Substitutions in a nanobody designed against gamma-glutamylcyclotransferase

The target was gamma-glutamylcyclotransferase from the cyanobacterium Leptolyngbya. The site combined helices bearing basic and aromatic side chains, a short stretch of strand, acidic loops and the C-terminal tail. Nothing here was measured; every structure and every effect on binding was predicted.

Target sequence: MVIRVFVYGSLKPGEVNYKRYCQGRVTSEEEAIARGDLYDFPHLGYPAMTGGSSLVYGYVLSFDDPTLLQSLDWLEEYDPHRPVEENEYYREIIEVEGCDRQPLGQAWCYLMHPDKILTLRGVQVASGKWASRQAFFPDAV

Starting nanobody sequence: QVQLQESGGGLVQPGGSLRLSCAASGSDFSRYDMGWYRQPPGKQREWVATIIRGGIIKYADSVKGRFAISRDNAKNTVYLQMNDLKPEDTAVYYCNAVRKALYSWGQGTQVTVSS

Predicted complex (target, then binder):
Amino acid sequence: MVIRVFVYGSLKPGEVNYKRYCQGRVTSEEEAIARGDLYDFPHLGYPAMTGGSSLVYGYVLSFDDPTLLQSLDWLEEYDPHRPVEENEYYREIIEVEGCDRQPLGQAWCYLMHPDKILTLRGVQVASGKWASRQAFFPDAV
Amino acid sequence: QVQLQESGGGLVQPGGSLRLSCAASGSDFSRYDMGWYRQPPGKQREWVATIIRGGIIKYADSVKGRFAISRDNAKNTVYLQMNDLKPEDTAVYYCNAVRKALYSWGQGTQVTVSS
Repeated sequence: MVIRVFVYGSLKPGEVNYKRYCQGRVTSEEEAIARGDLYDFPHLGYPAMTGGSSLVYGYVLSFDDPTLLQSLDWLEEYDPHRPVEENEYYREIIEVEGCDRQPLGQAWCYLMHPDKILTLRGVQVASGKWASRQAFFPDAV
Repeated sequence: QVQLQESGGGLVQPGGSLRLSCAASGSDFSRYDMGWYRQPPGKQREWVATIIRGGIIKYADSVKGRFAISRDNAKNTVYLQMNDLKPEDTAVYYCNAVRKALYSWGQGTQVTVSS
């Protein structure tokens, strides 16, 4: 079965965790848009998405290997057997769109509860586009 | 926040071997991807090897077949076994730990390969 994940942060192609976790394990990647609000944590170096009415720009990564999804859960420190408030991120199925705003179907997305955005002092990214600021990425082009 | 301490560096003749160790403390070691970088004299820091939790191991082309990275979660330690050492392997070797996208670095240990 094909598994699809919408990524908007460090798992995007060209970002550090794509090379660490996804390279060689995905079957396709496709630019995509999702509804929600995007936040940056300048002191942490990674973003988070909440539900919301803004546009978040990213990619849908497609893959057949269910062990990749387990690896991403590990990276995001998500445990489906814990309450949502005890996970930093949780994942849900969301609707995604292409760059032409046509439906692309559904994908998993890692989201953060709004209370954690406040606790971590997140800064909203009005553009809906996040990119890393760190200089040290293994195997970065 | 994790603290990293490298050890095992030193002076070795070409063709020799060294084993570097990096002990982690102050946080849950099992949550981190671990790696080794090196900084040759007068050059930028370059990637050497990575071991991701879950068992994925990657090497720079210049060290494949000569270096081996491993980890021992019970001892909170990552290792770099370096065999068939060459003068171009001379560098300060740094251990790093990565959680999500945040890097932590050790202080480095000097490796010198010289006759």

Residues are numbered sequentially along each chain, not by an antibody scheme. At the start, the binder's Asp33 in CDR1 and Ile52 in CDR2 met target Arg20 and Tyr21, while Arg99 and Lys100 in CDR3 faced target Glu77 and Glu88. Each mutant was made from, and compared with, the best design so far, called the parent sequence.

Changing Leu102 to Val was predicted to improve binding. This CDR3 leucine had rested against target Leu44, which the shorter valine only grazed. Elsewhere, the binder's Arg45 and Trp105 gained contact with target Phe137 and its Thr50 hydrogen-bonded to the backbone of target Val141, although its Tyr37 left target Pro138. The benefit may therefore have come from a better fit against the tail. Val102 was kept.

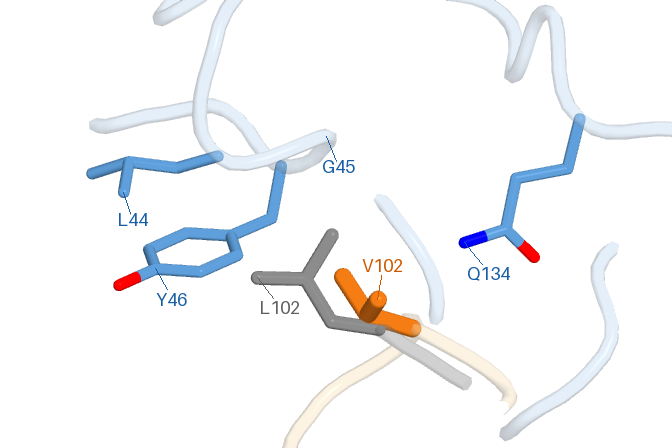
Leu102 to Val, with the old side chain in gray, the new one in orange, and target Leu44, Gly45, Tyr46 and Gln134 in blue. These views use one predicted model apiece and draw its polar contacts as dashes; a bond that most other predictions lack is treated as absent in the text.

With Lys58 to Asn and Val98 to Ala in place, modelled binding was weaker than for the parent sequence. Lys58 in CDR2 had hydrogen-bonded to the backbone of target Lys19 and Arg20, and Val98 in CDR3 had leaned on that arginine. Both side chains became shorter, but the mutant could not be placed reliably, so its contacts were unknown. It was discarded.

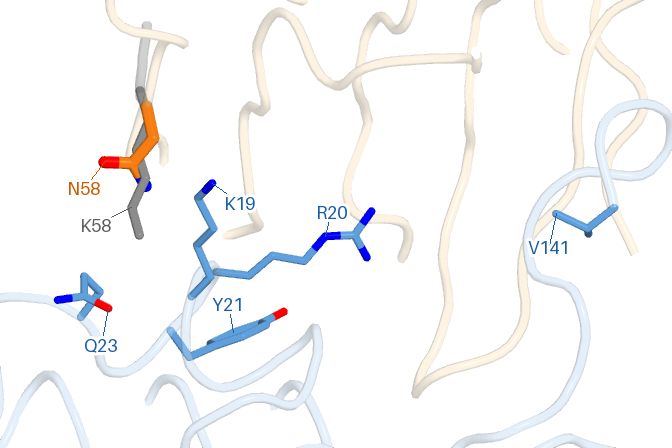
Lys58 to Asn beside target Lys19, Arg20, Tyr21 and Gln23.

Carrying Val102 to Met and Tyr103 to Leu, the binder was expected to attach much less firmly. In the parent's CDR3, Val102 had skimmed target Leu44 and Tyr103 had lain against target Val16. No dependable pose emerged to show whether the longer methionine or the missing ring mattered more, and neither substitution was kept.

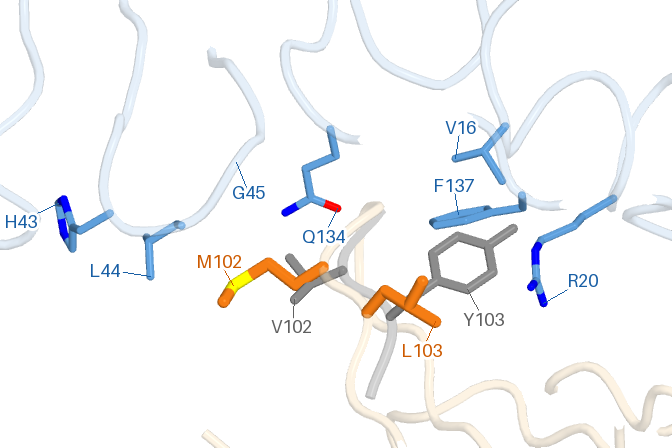
Val102 to Met and Tyr103 to Leu near target Val16, Leu44 and Gln134.

Predicted binding was impaired by Lys58 to Asn alone, so this substitution did not need Ala98 to do harm. The complex was again uncertain. In this parent's arrangement, the short, neutral amide may have been unable to replace lysine's hydrogen bonds to the backbone of target Lys19 and Arg20. The parent sequence stood.

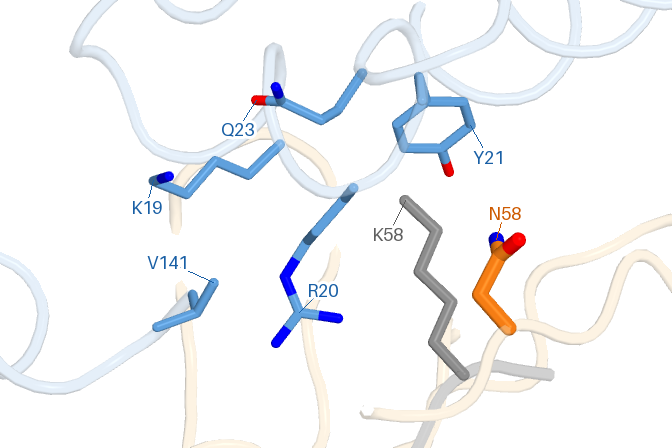
Lys58 to Asn with target Lys19, Arg20, Gln23 and Val141.

With Ile52 to Thr, Lys58 to Asn and Tyr103 to Glu in place, computed binding was far stronger than for the parent sequence, and the pose shifted. Thr52 kept isoleucine's contacts with target Arg20 and Tyr21. Asn58 bonded to the same target backbone as lysine had and added a hydrogen bond to target Arg25, while Glu103 touched target Gln134 as well as Val16. The binder's framework moved along the tail: Glu46 met target Ala140, and Trp47 exchanged target Val141 for Lys19 and Asp139. Binder Asp33 lost its salt bridge to target Arg20, and binder Thr50 its bond to the tail.

All three substitutions were carried forward, and none could be credited alone. Asparagine had been unfavorable by itself, which suggests that its value depended on its companions and the shifted pose.

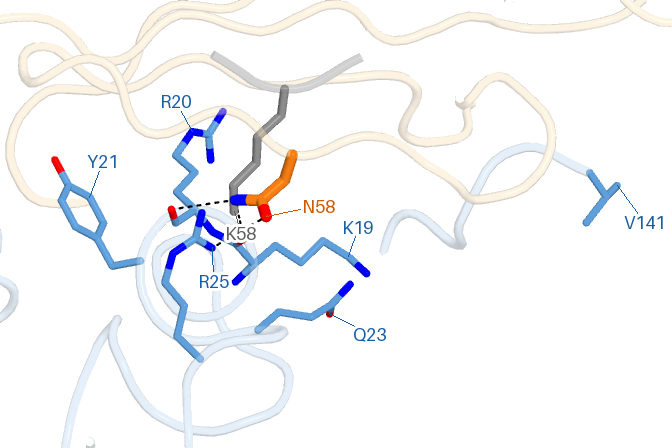
Lys58 to Asn among target Lys19, Arg20, Gln23 and Arg25.

Carrying Arg53 to Phe and Arg99 to His, the binder was predicted to hold on far less firmly. Arg53 in CDR2 had lain against target Trp74 and hydrogen-bonded to its backbone, and Arg99 had formed a salt bridge with target Glu77. The mutant had no trustworthy pose and was dropped. Removing positive charge near an acidic loop was a plausible cause.

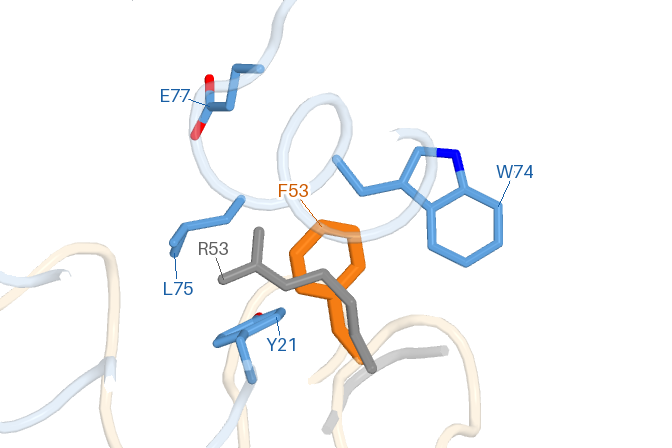
Arg53 to Phe beside target Trp74, Leu75 and Glu77.

Modelled binding was severely impaired by Gly54 to Glu together with Asn58 to Pro, and the pair was rejected. Gly54 in CDR2 had only brushed target Trp74, whereas Asn58 had bonded to target Lys19, Arg20 and Arg25. The new contacts could not be established, but proline cannot donate hydrogen bonds, and either substitution could have distorted the loop.

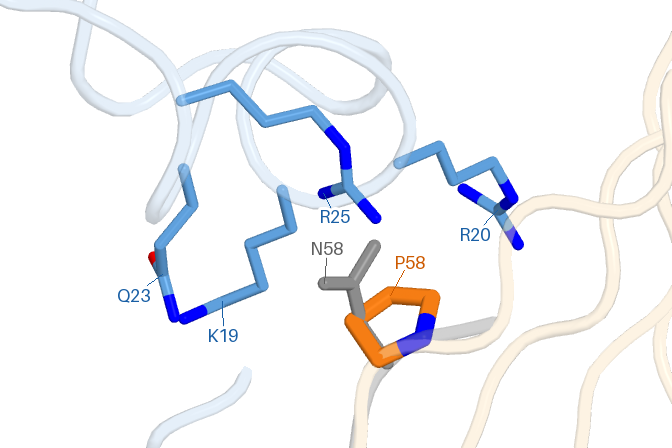
Asn58 to Pro, laid onto the parent's pose, near target Lys19, Arg20 and Arg25.

With Arg53 to Leu, Ile57 to Tyr and Ala101 to Tyr in place, expected binding was much weaker than for the parent sequence. Arg53 had engaged target Trp74, Ile57 had lightly touched target Arg25, and the backbone of Ala101 had bonded to target Gln134. Lost charge or crowding by the new rings might have been responsible, but no reliable complex was available to distinguish them. The parent sequence was retained.

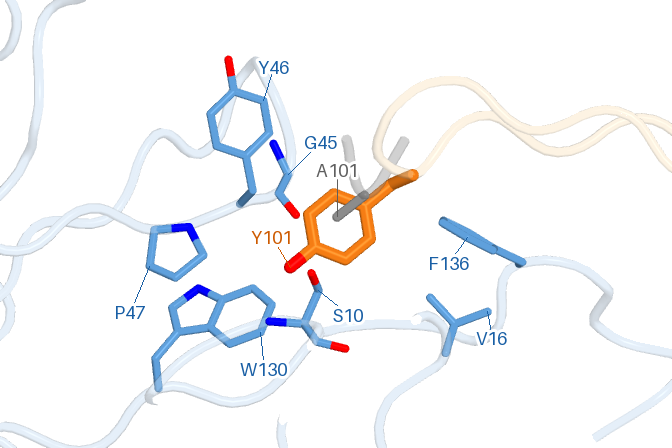
Ala101 to Tyr among target Val16, Gly45, Tyr46 and Phe136.

Carrying Thr50 to Gln and Asn58 to Tyr, the binder was computed to attach far less firmly. Thr50 in CDR2 had sat against target Arg20, whose backbone also bonded to binder Asn58. Larger side chains may not have fitted around that arginine, though the mutant's placement was too uncertain to tell. It was set aside.

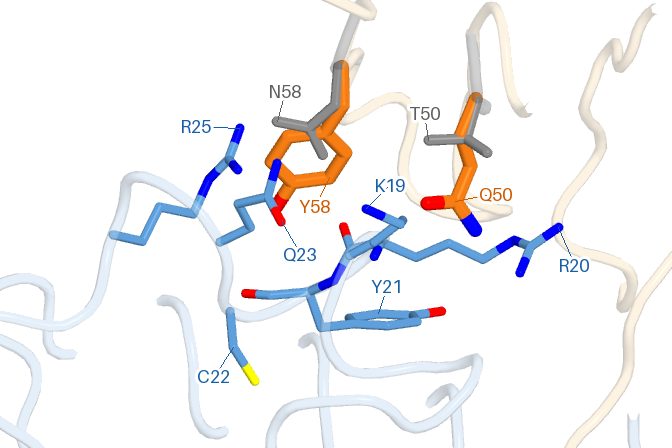
Thr50 to Gln and Asn58 to Tyr, laid onto the parent's pose, with target Lys19, Arg20, Tyr21 and Arg25.

Predicted binding improved when Ile56 was changed to Leu. This CDR2 isoleucine had made only glancing contact with target Arg20, Tyr21, Arg25, Leu68 and Ser71. Leucine settled against Tyr21 and Arg25 of that patch. It has the same volume but branches farther from the backbone, so shape probably explained the gain. Leu56 joined the parent sequence.

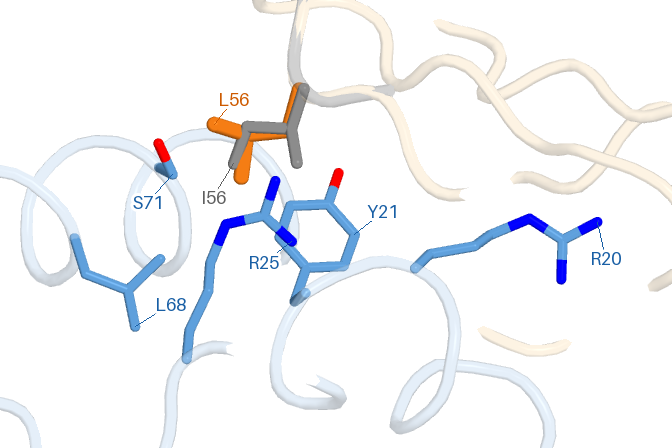
Ile56 to Leu facing target Tyr21, Arg25, Leu68 and Ser71.

With Arg99 to Glu in place, modelled binding was far weaker than for the parent sequence. The salt bridge to target Glu77 disappeared, and Glu99 found no lasting partner, as would follow from repulsion between carboxylates. The losses spread to CDR2, where Arg53 lost its packing on target Trp74 and its own salt bridge to target Glu77, and Asn58 lost its bond to target Arg25. Arg99 stayed.

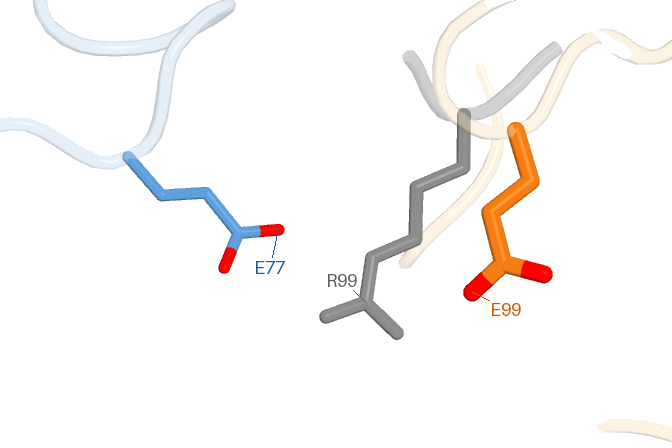
Arg99 to Glu opposite target Glu77.

Carrying Lys100 to Tyr, the binder was expected to attach much less firmly. Lysine had lain along target Tyr46 and Glu77, formed a salt bridge with target Glu88, and bonded through its backbone to target Asn17. Tyrosine touched target Tyr46, Glu77, Glu88 and Tyr89 but made neither polar interaction. Broader packing apparently could not replace them on this acidic surface, and Lys100 was retained.

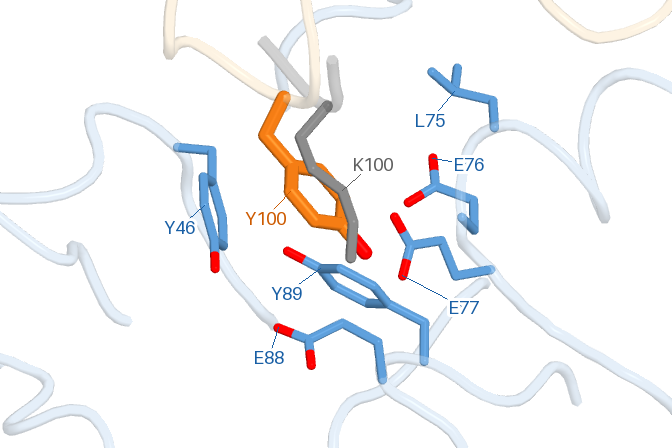
Lys100 to Tyr among target Tyr46, Glu77, Glu88 and Tyr89.

Computed binding was greatly impaired by Asp33 to Glu. The aspartate had both touched and hydrogen-bonded to target Tyr21, while the mutant gave no convincing pose. Because the charge was unchanged, the extra methylene was the likely problem, perhaps pushing the carboxylate out of position. Asp33 remained.

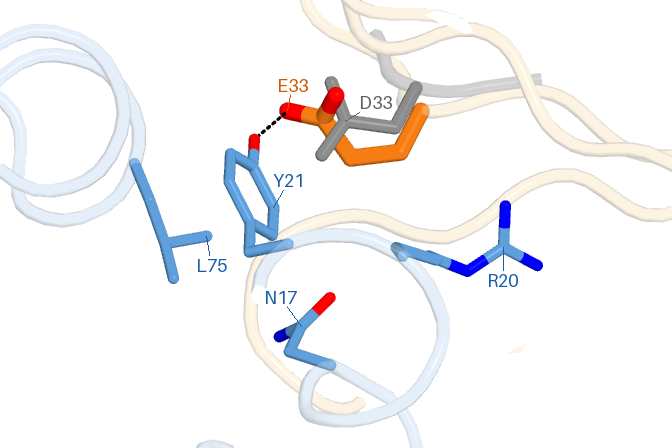
Asp33 to Glu near target Asn17, Arg20 and Tyr21.

With Asn96 to Asp and Val98 to Ala in place, predicted binding was stronger than for the parent sequence. At CDR3 position 96, a hydrogen bond to target Arg20 became a salt bridge, while Ala98 largely gave up valine's contact with that arginine. Binder Glu103 left target Val16 and also paired with the arginine. Binder Ala101 gained contact with target Gly45, and binder Lys100 lost its backbone bond to target Asn17. Better charge pairing was a reasonable explanation, but neither substitution was tested alone. Both were kept.

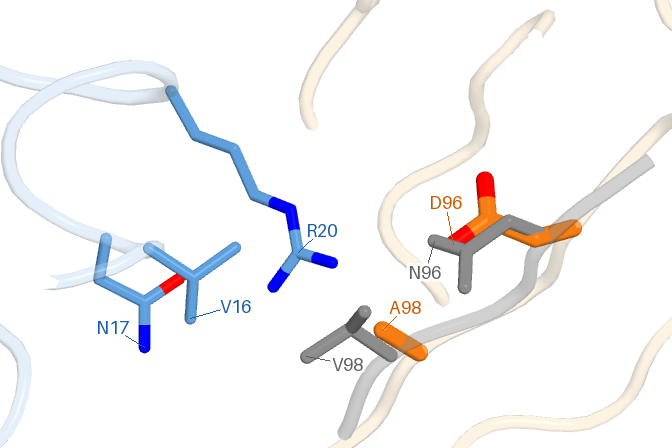
Asn96 to Asp and Val98 to Ala with target Val16, Asn17 and Arg20.

Carrying Leu56 to Ala, the binder was predicted to attach far less firmly. Leucine had covered target Tyr21, Arg25 and Ser71, whereas alanine scarcely reached the arginine. Binder Ile57 and Asn58 both lost hydrogen bonds to target Arg25, and Asn58 traded the backbone of target Arg20 for that of Gln23. Leucine's bulk thus seemed to support the neighboring polar contacts, and it was retained.

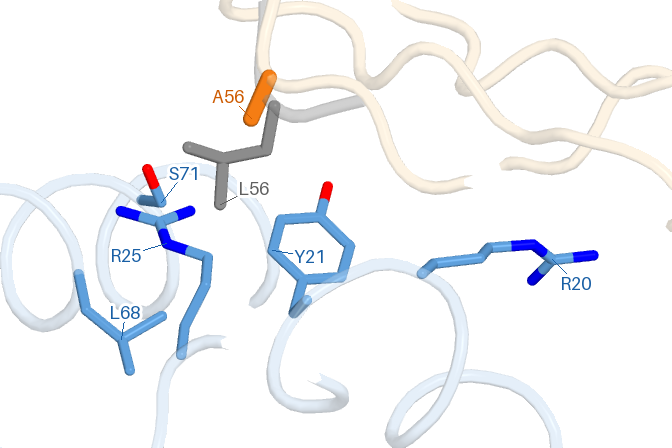
Leu56 to Ala facing target Tyr21, Arg25 and Ser71.

The best design overall combined Ile52 to Thr, Ile56 to Leu, Lys58 to Asn, Asn96 to Asp, Val98 to Ala, Leu102 to Val and Tyr103 to Glu. Its interface was modelled with confidence, and its predicted binding was far better than at the start.

Final sequence: QVQLQESGGGLVQPGGSLRLSCAASGSDFSRYDMGWYRQPPGKQREWVATITRGGLINYADSVKGRFAISRDNAKNTVYLQMNDLKPEDTAVYYCDAARKAVESWGQGTQVTVSS

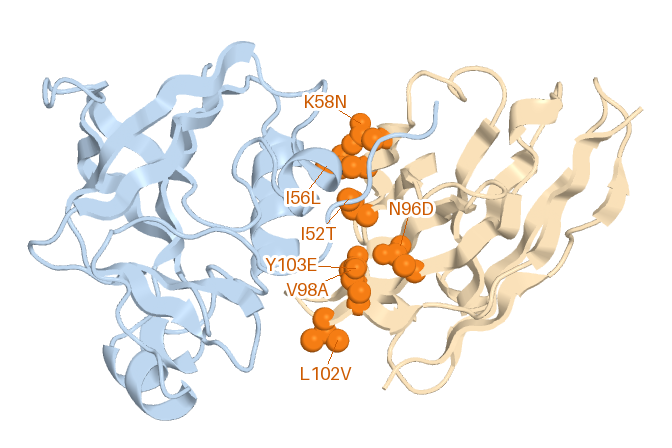
The final complex, with the target in pale blue, the binder in pale orange and the substituted side chains as orange spheres.

Taken together, the predictions favored a binder that matched two oppositely charged patches: basic Arg53, Arg99 and Lys100 toward target Glu77 and Glu88, and acidic Asp96 and Glu103 around target Arg20. Near target Tyr21 and Arg25 they favored a close fit, with a short aspartate at binder position 33, leucine at 56 and, in the company of Thr52 and Glu103, asparagine at 58. Valine was preferred to leucine at binder position 102, and framework residues including Arg45, Trp47 and Trp105 held the target's tail. The predictions argued against reversing the binder's charge at 99, replacing lysine with tyrosine at 100, lengthening residue 33 or shrinking residue 56. Less directly, because they were tried only in combinations, hydrophobic residues at 53, a larger side chain at 50, and proline or tyrosine at 58 were also disfavored.